Mutating a minibinder against a Rhodovulum periplasmic heavy metal sensor

The binder covers a largely helical surface of the periplasmic heavy metal sensor from Rhodovulum sp., where nonpolar side chains lie among arginines, glutamines and histidines. Its 66 residues form two helices that rest against this surface. All structures and binding outcomes here are computed predictions, not assay measurements.

Target sequence: MPGDYGPYSRAMSESDREALRAAYRAEAPRLRENRAAVRQGFRELQDALRADPYDHARVVAVVEAQQTRVQDHAALMRGLMLDRVAAMSPEERAAFADRLERVVRRGPPRERDRDREGQGARP

Starting binder: MKKSSKMTKKQKKELIKMLSQNYKEFKDYYDFAKNGLGIDDEEFEKLYRRFFIELIRIEIQIARNS

Computed backbone of the complex, before any changes:
């Protein structure tokens, strides 16, 4: 799964984004549990790195457990996104695909103007 | 063969690669929630910054052991 989901969110309608925010908030207890597990993994990493003699296999195991916790977070968000897409009608999905194509072709906004600076207060 | 009390250069490189992957994945998820959906989640932001701090700690250990 590529890591850049920004275009997908920008291509969704505002009502789709509202639904995703609500679903994200409904997952708050699960997200809090995942975060607590990741915080515990940082304590375990710190303890493992301090061990004398150094035990590389122990450190690797701790980092691998953190990878799983991070992947669980990513899978949760990916599932929310896919559930939203699955709830779209065929017409809504076609519109989403069109917006996604435009978002991907344009990339992030660039504003190099200097403009709108404070002197816009005149008109 | 190796001094068992400290990390070899190969072991440090392996850890940096693994932790960098964790950081990129967590950053992508954080960017999606914050920048894509507009969700401000302060606890998530703190945890995201902890991955970056842990990468720096490993880098510093490599520098001291070189």
């Amino acid at each position: 799964m590529p890591g850049d989901y920004g275009p997908y969110s920008r291509a969704m309608s505002e009502s789709d984004r509202e639904a995703l925010r609500a679903a994200y908030r409904a997952e708050a207890p699960r997200l809090r549990e995942n975060r607590a597990a990741v915080r515990q993994g940082f304590r375990e990493l710190q303890d493992a790195l301090r061990a004398d003699p150094y035990d590389h296999a122990r450190v690797v195991a701790v980092v691998e457990a953190q990878q799983t916790r991070v992947q669980d977070h990513a899978a949760l968000m990916r599932g929310l996104m896919l559930d939203r897409v699955a709830a779209m009608s065929p017409e809504e999905r076609a519109a989403f695909a069109d917006r996604l194509e435009r978002v991907v072709r344009r990339g992030p906004p660039r504003e190099r103007d200097r403009d709108r600076e404070g002197q816009g207060a005149r008109p | 063969m190796k001094k068992s009390s400290k990390m070899t250069k190969k072991q440090k490189k392996e850890l940096i690669k693994m932790l960098s992957q964790n950081y990129k994945e967590f950053k992508d998820y954080y960017d999606f929630a914050k920048n894509g959906l507009g969700i401000d989640d302060e606890e998530f932001e703190k945890l995201y910054r902890r991955f970056f701090i842990e990468l720096i700690r490993i880098e510093i250990q490599i520098a001291r052991n070189s």

Each round mutates the reference, the best design so far, which is at first the starting binder. Mutations are always in the binder, and a variant is carried forward only where stated.

Round 1. Predicted binding strength for the D28→T, L37→K, L47→Q variant is far below the reference's. No reliable pose emerges. In the reference, L37 touches target L20, and L47 meets target R35, V38 and F42. Making both leucines polar plausibly spoils this packing, though the mutations cannot be separated.

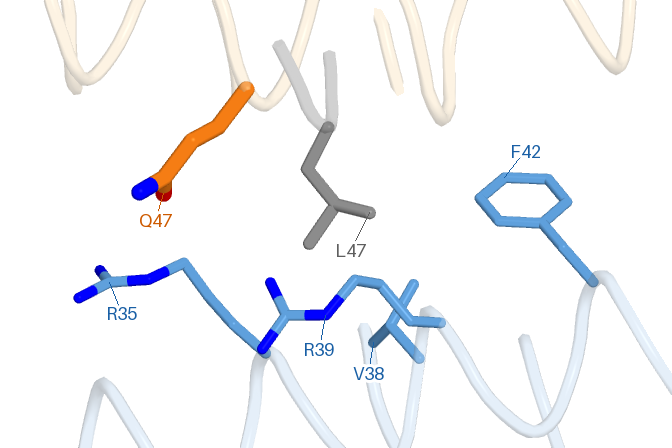
L47→Q beside target R35, V38, R39 and F42, with the old side chain gray, the new one orange and target residues blue. Here and below, any dashes link polar atoms that lie close in one sampled model; a bond that most other predictions lack is treated as absent in the text.

Round 2. Together, M18→Y, L47→V and I58→V greatly weaken predicted affinity. The variant's placement is uncertain. Tyrosine adds bulk where M18 meets target V63 and E64, while the shorter valines may fall short of target F42 and L49.

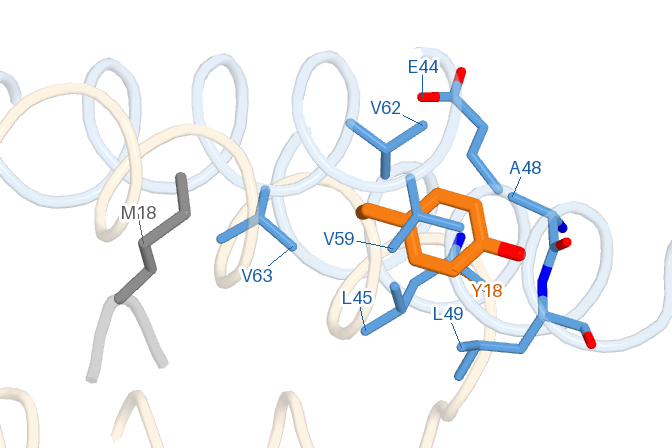
M18→Y near target L45, L49, V59 and V63.

Round 3. The combination M7→I, F26→Y, I39→M is expected to weaken the complex. Binder positions 7 and 39 keep their partners, while the new tyrosine holds target V70 but trades H73 for V38. Its hydroxyl may suit these nonpolar neighbors poorly, but this mutation is not tested alone.

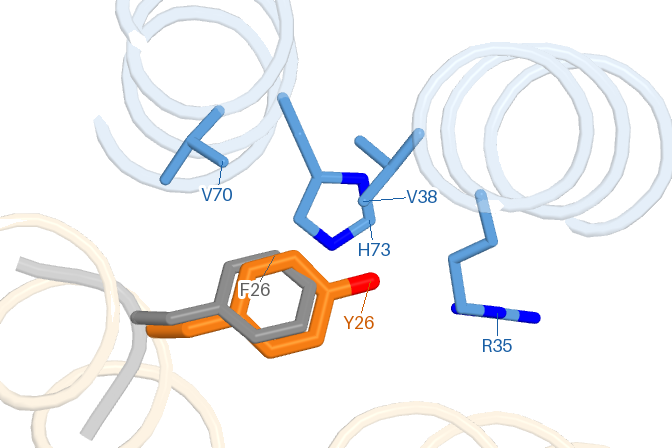
F26→Y with target R35, V38, V70 and H73.

Round 4. Variant N22→D, F32→N, R57→K is predicted to be strongly affinity-lowering. It finds no dependable pose. The reference's F32 lies against target Y5, S9, M77 and M81, a patch that small, polar asparagine would probably cover badly. Aspartate also brings a charge toward target Q67, while binder R57 only grazes Q46.

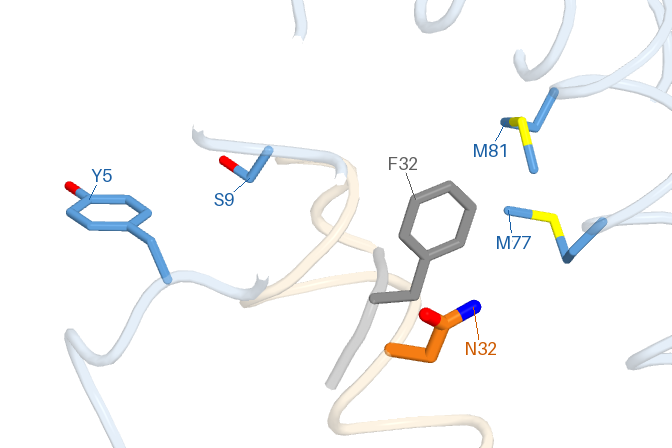
F32→N with target Y5, S9, M77 and M81.

Round 5. Here Y29→L raises predicted binding. The tyrosine in the binder's first helix touches target M77, whereas leucine reaches H73 and A74 as well. A compact, nonpolar side chain apparently nestles better against this target helix. The variant becomes the reference.

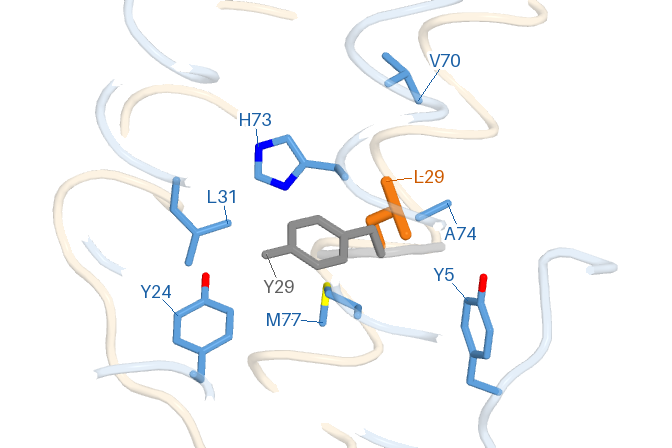
Y29→L with target V70, H73, A74 and M77.

Round 6. M7→I has essentially no effect on modelled binding. Either side chain rests on target Y54 from the binder's N-terminal loop, so the two hydrophobic shapes seem interchangeable. This hints that the loss in round 3 comes from the other mutations. The reference keeps methionine.

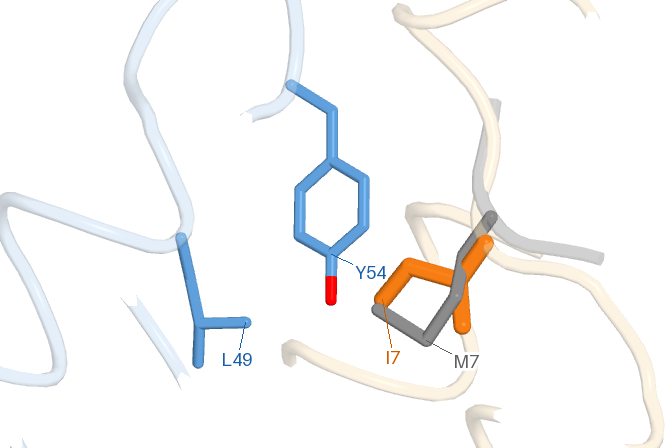
M7→I near target L49 and Y54.

Round 7. Binding strength for the M18→W, D28→T, I62→V variant is computed to be much lower than for the reference. No trustworthy pose is available. Tryptophan may crowd target V63, echoing the aromatic substitution in round 2, but changes beside target G3 and L49 could also contribute.

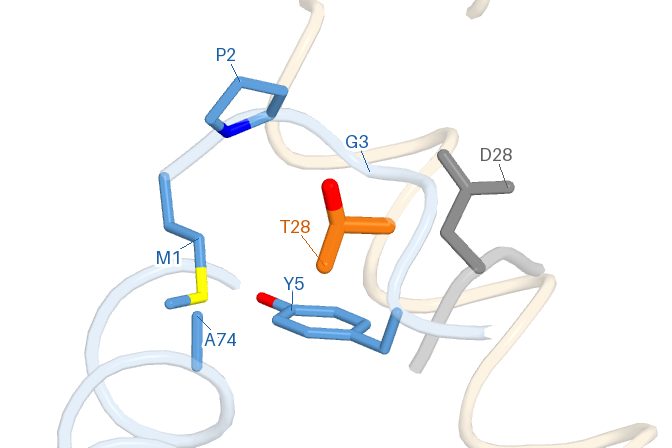
D28→T near target P2, G3, Y5 and A74.

Round 8. The set G38→D, Q61→L, N65→R improves predicted affinity. In the loop between the binder's helices, aspartate forms a salt bridge to target R21, where glycine has no steady partner. In the second helix, leucine settles onto target Q46, L49 and R50, which glutamine merely brushes. Arginine keeps the hydrogen bond to the backbone of target L49, adds one to that of A51 and leans on Y54. Any of these could help, and all three mutations enter the reference.

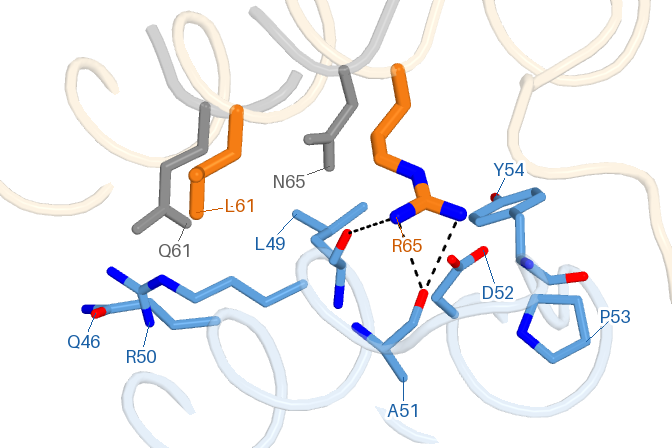
N65→R and Q61→L with target Q46, L49, R50, A51 and Y54.

Round 9. K2→E is expected to leave the complex about as stable as before. The lysine has no lasting contact and the glutamate only skims target Y54, so charge at this end of the binder seems to matter little. The reference stands.

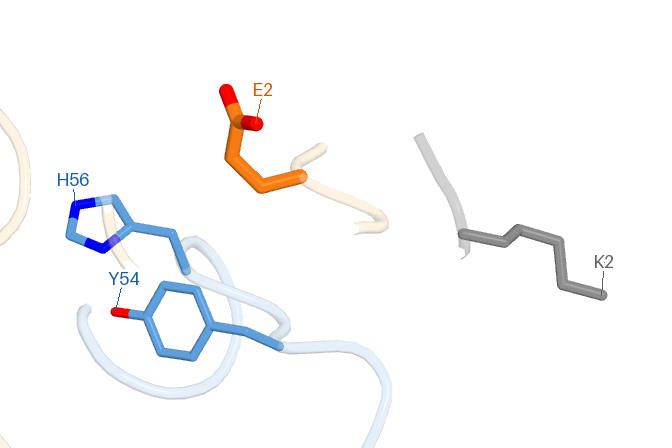
K2→E near target Y54 and H56.

Round 10. Variant I39→E is modelled as sharply affinity-lowering. This loop residue gives up packing on target Y24 for a salt bridge with R25, and binder G36 loses its backbone hydrogen bonds to target Y8 and S9. The charge pair apparently cannot make up for the disturbed fit.

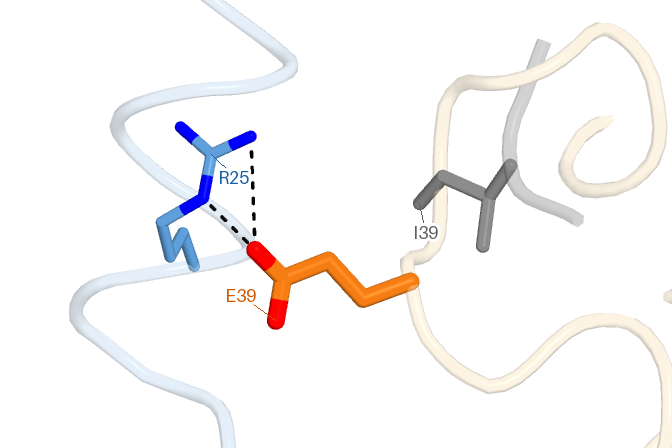
I39→E with target R25.

Round 11. Here E54→D lowers predicted binding substantially. Both side chains touch target F42 from the second helix, but only glutamate hydrogen-bonds to Q46. The charge is the same, which suggests that reach matters: aspartate is one methylene shorter.

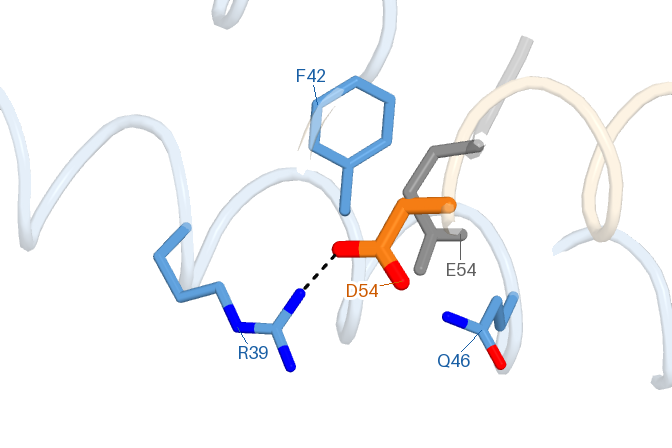
E54→D with target R39, F42 and Q46.

Round 12. The trio S4→W, L19→F, I62→F severely weakens modelled binding. Its pose is unresolved. In the reference, S4 bonds backbone to backbone with target Y54, L19 touches target V63, and I62 touches target L49. Bulky rings may overfill these sites, though none can be singled out.

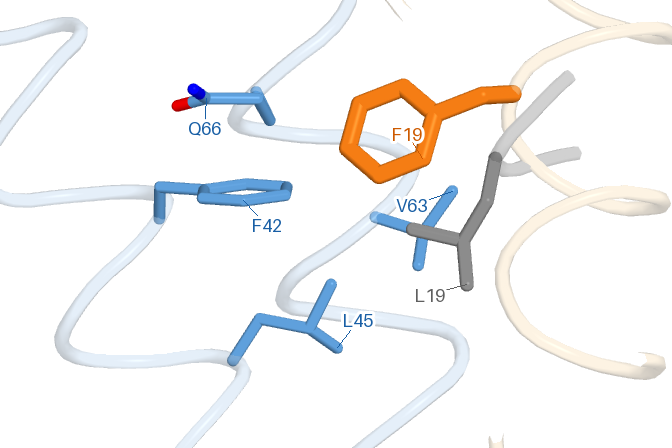
L19→F with target F42, L45, V63 and Q66.

Round 13. Predicted binding strength for the L29→M, D31→Y, F32→Y variant falls below the reference's. Methionine retains leucine's partners and adds target V70, while binder position 31 stays clear of the target. Binder Y32 keeps target M77 but exchanges Y8 and R78 for Y5 and S9. That shift, along with the loss of binder G36's backbone bonds, may account for the decline.

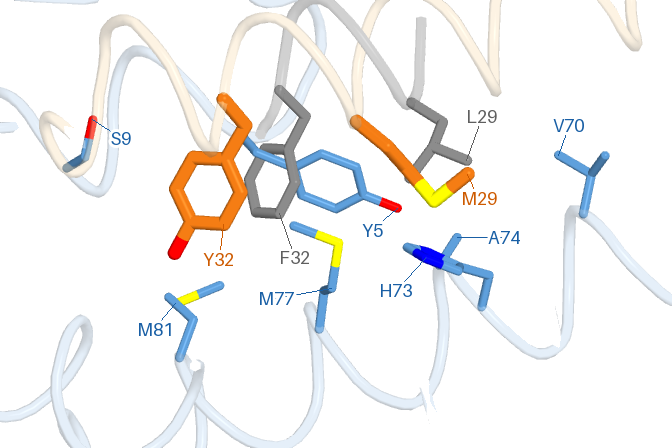
F32→Y and L29→M with target Y5, S9, V70, H73 and M77.

Round 14. Combining N22→Q, D31→L and L47→Y weakens computed affinity. Glutamine hydrogen-bonds to target Q67 and extends to Q66 and V70, while binder position 31 still has no partner. Tyrosine lacks leucine's contact with target R39, and binder E25 loses its bond to target Q71. Local gains need not improve the whole interface.

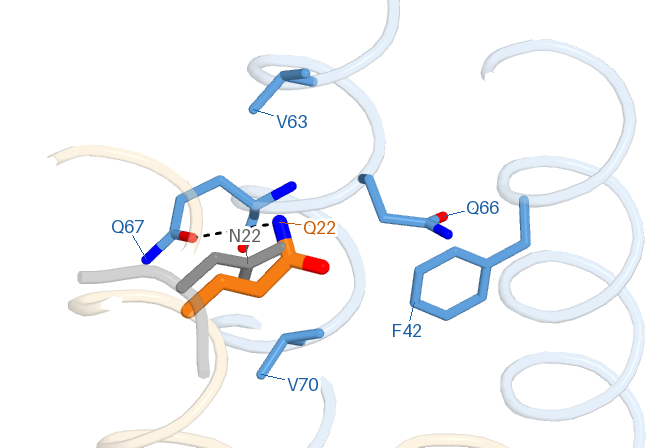
N22→Q with target Q66, Q67 and V70.

Round 15. The mutations S5→R, L37→Y and R57→H are expected to weaken the complex greatly. Arginine gains a salt bridge to target D52, and histidine trades packing on target Q46 for a hydrogen bond to R50. Tyrosine keeps target L20 but leaves Y8 and M81 for Y24, M77 and L80. Its larger ring may displace neighboring binder G36, whose backbone bonds disappear.

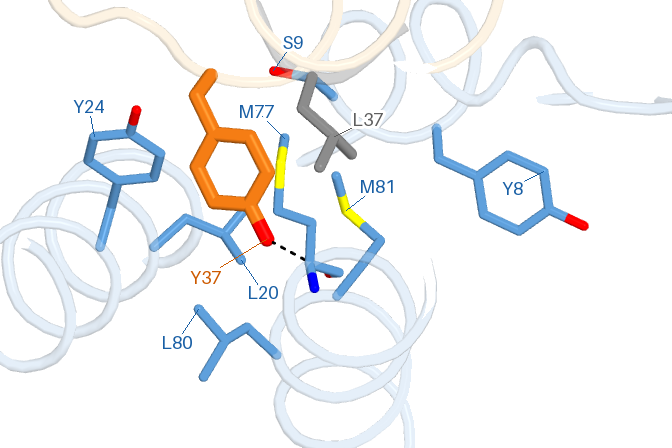
L37→Y with target Y8, L20, Y24, M77, L80 and M81.

Round 16. Variant K24→I is predicted to be affinity-lowering. Neither side chain steadily touches the target, so direct contacts do not explain this. The effect may pass through the first helix, since binder F32 slips off target Y8 and R78.

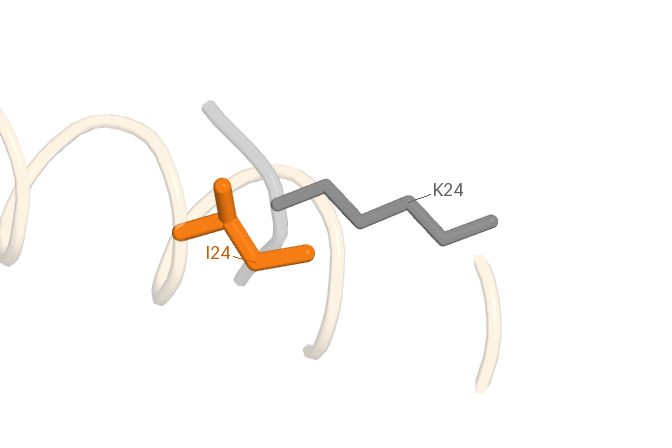
K24→I, with no target residue close enough to draw.

Round 17. Here F26→Q, L37→A and F51→Y lower modelled binding by a wide margin. Glutamine stays on target V70, but binder Y51 loses it while keeping V38 and F42. Alanine touches target Y24 instead of leucine's Y8, L20 and M81. Thinner hydrophobic packing is a plausible shared cause.

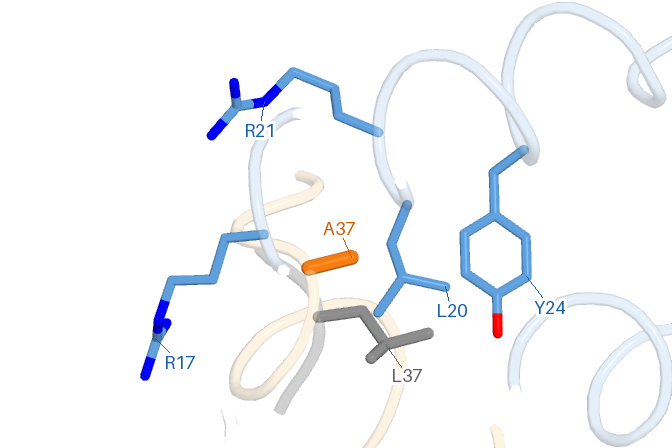
L37→A near target R17, L20, R21 and Y24.

Round 18. The set F44→M, L61→K, R65→Y weakens predicted binding. Methionine keeps target H73 and adds R35, but binder positions 61 and 65 both lose steady contact with the target. Releasing the region around target L49 probably contributes, in keeping with round 8.

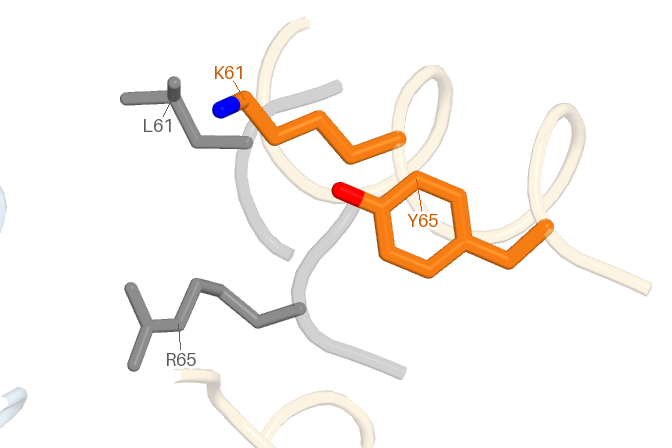
R65→Y and L61→K, with no target residue close enough to draw.

The best design is the round 8 variant, carrying Y29→L, G38→D, Q61→L and N65→R. It has a confidently modelled interface and is predicted to bind far better than the starting binder.

Final binder: MKKSSKMTKKQKKELIKMLSQNYKEFKDLYDFAKNGLDIDDEEFEKLYRRFFIELIRIEILIARRS

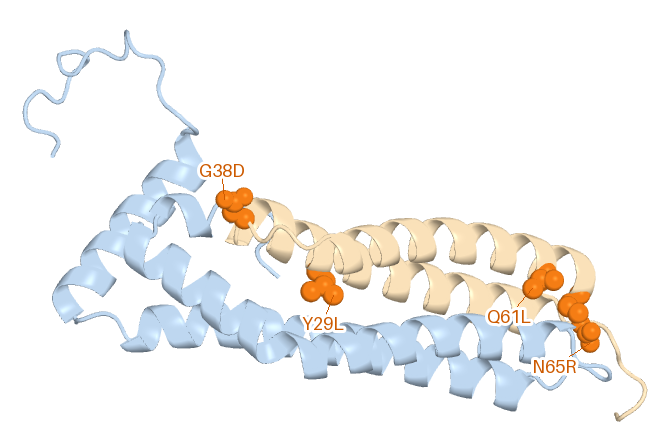
The final complex, with the target pale blue, the binder pale orange and the side chains that differ from the start as orange spheres.

For this target, the predictions favor well-fitted nonpolar side chains along both binder helices. Single mutations give the clearest guidance: leucine at binder position 29 against target H73, A74 and M77, isoleucine at 39 on target Y24, and glutamate at 54 to reach target Q46.

Grouped mutations give less certain support for binder D38 opposite target R21, L61 over target L49, and R65 bonding to the nearby target backbone. They also favor keeping binder M18 at target V63, F32 and L37 around target Y8, M77 and M81, and L47 and F51 around target V38.

The predictions disfavor a negative charge at binder position 39, a shorter acid at 54 and isoleucine at 24, even though that position has no steady contact. Bulkier rings or polar replacements at the main packing positions also appear risky, and a new salt bridge offers no assurance when established packing is lost.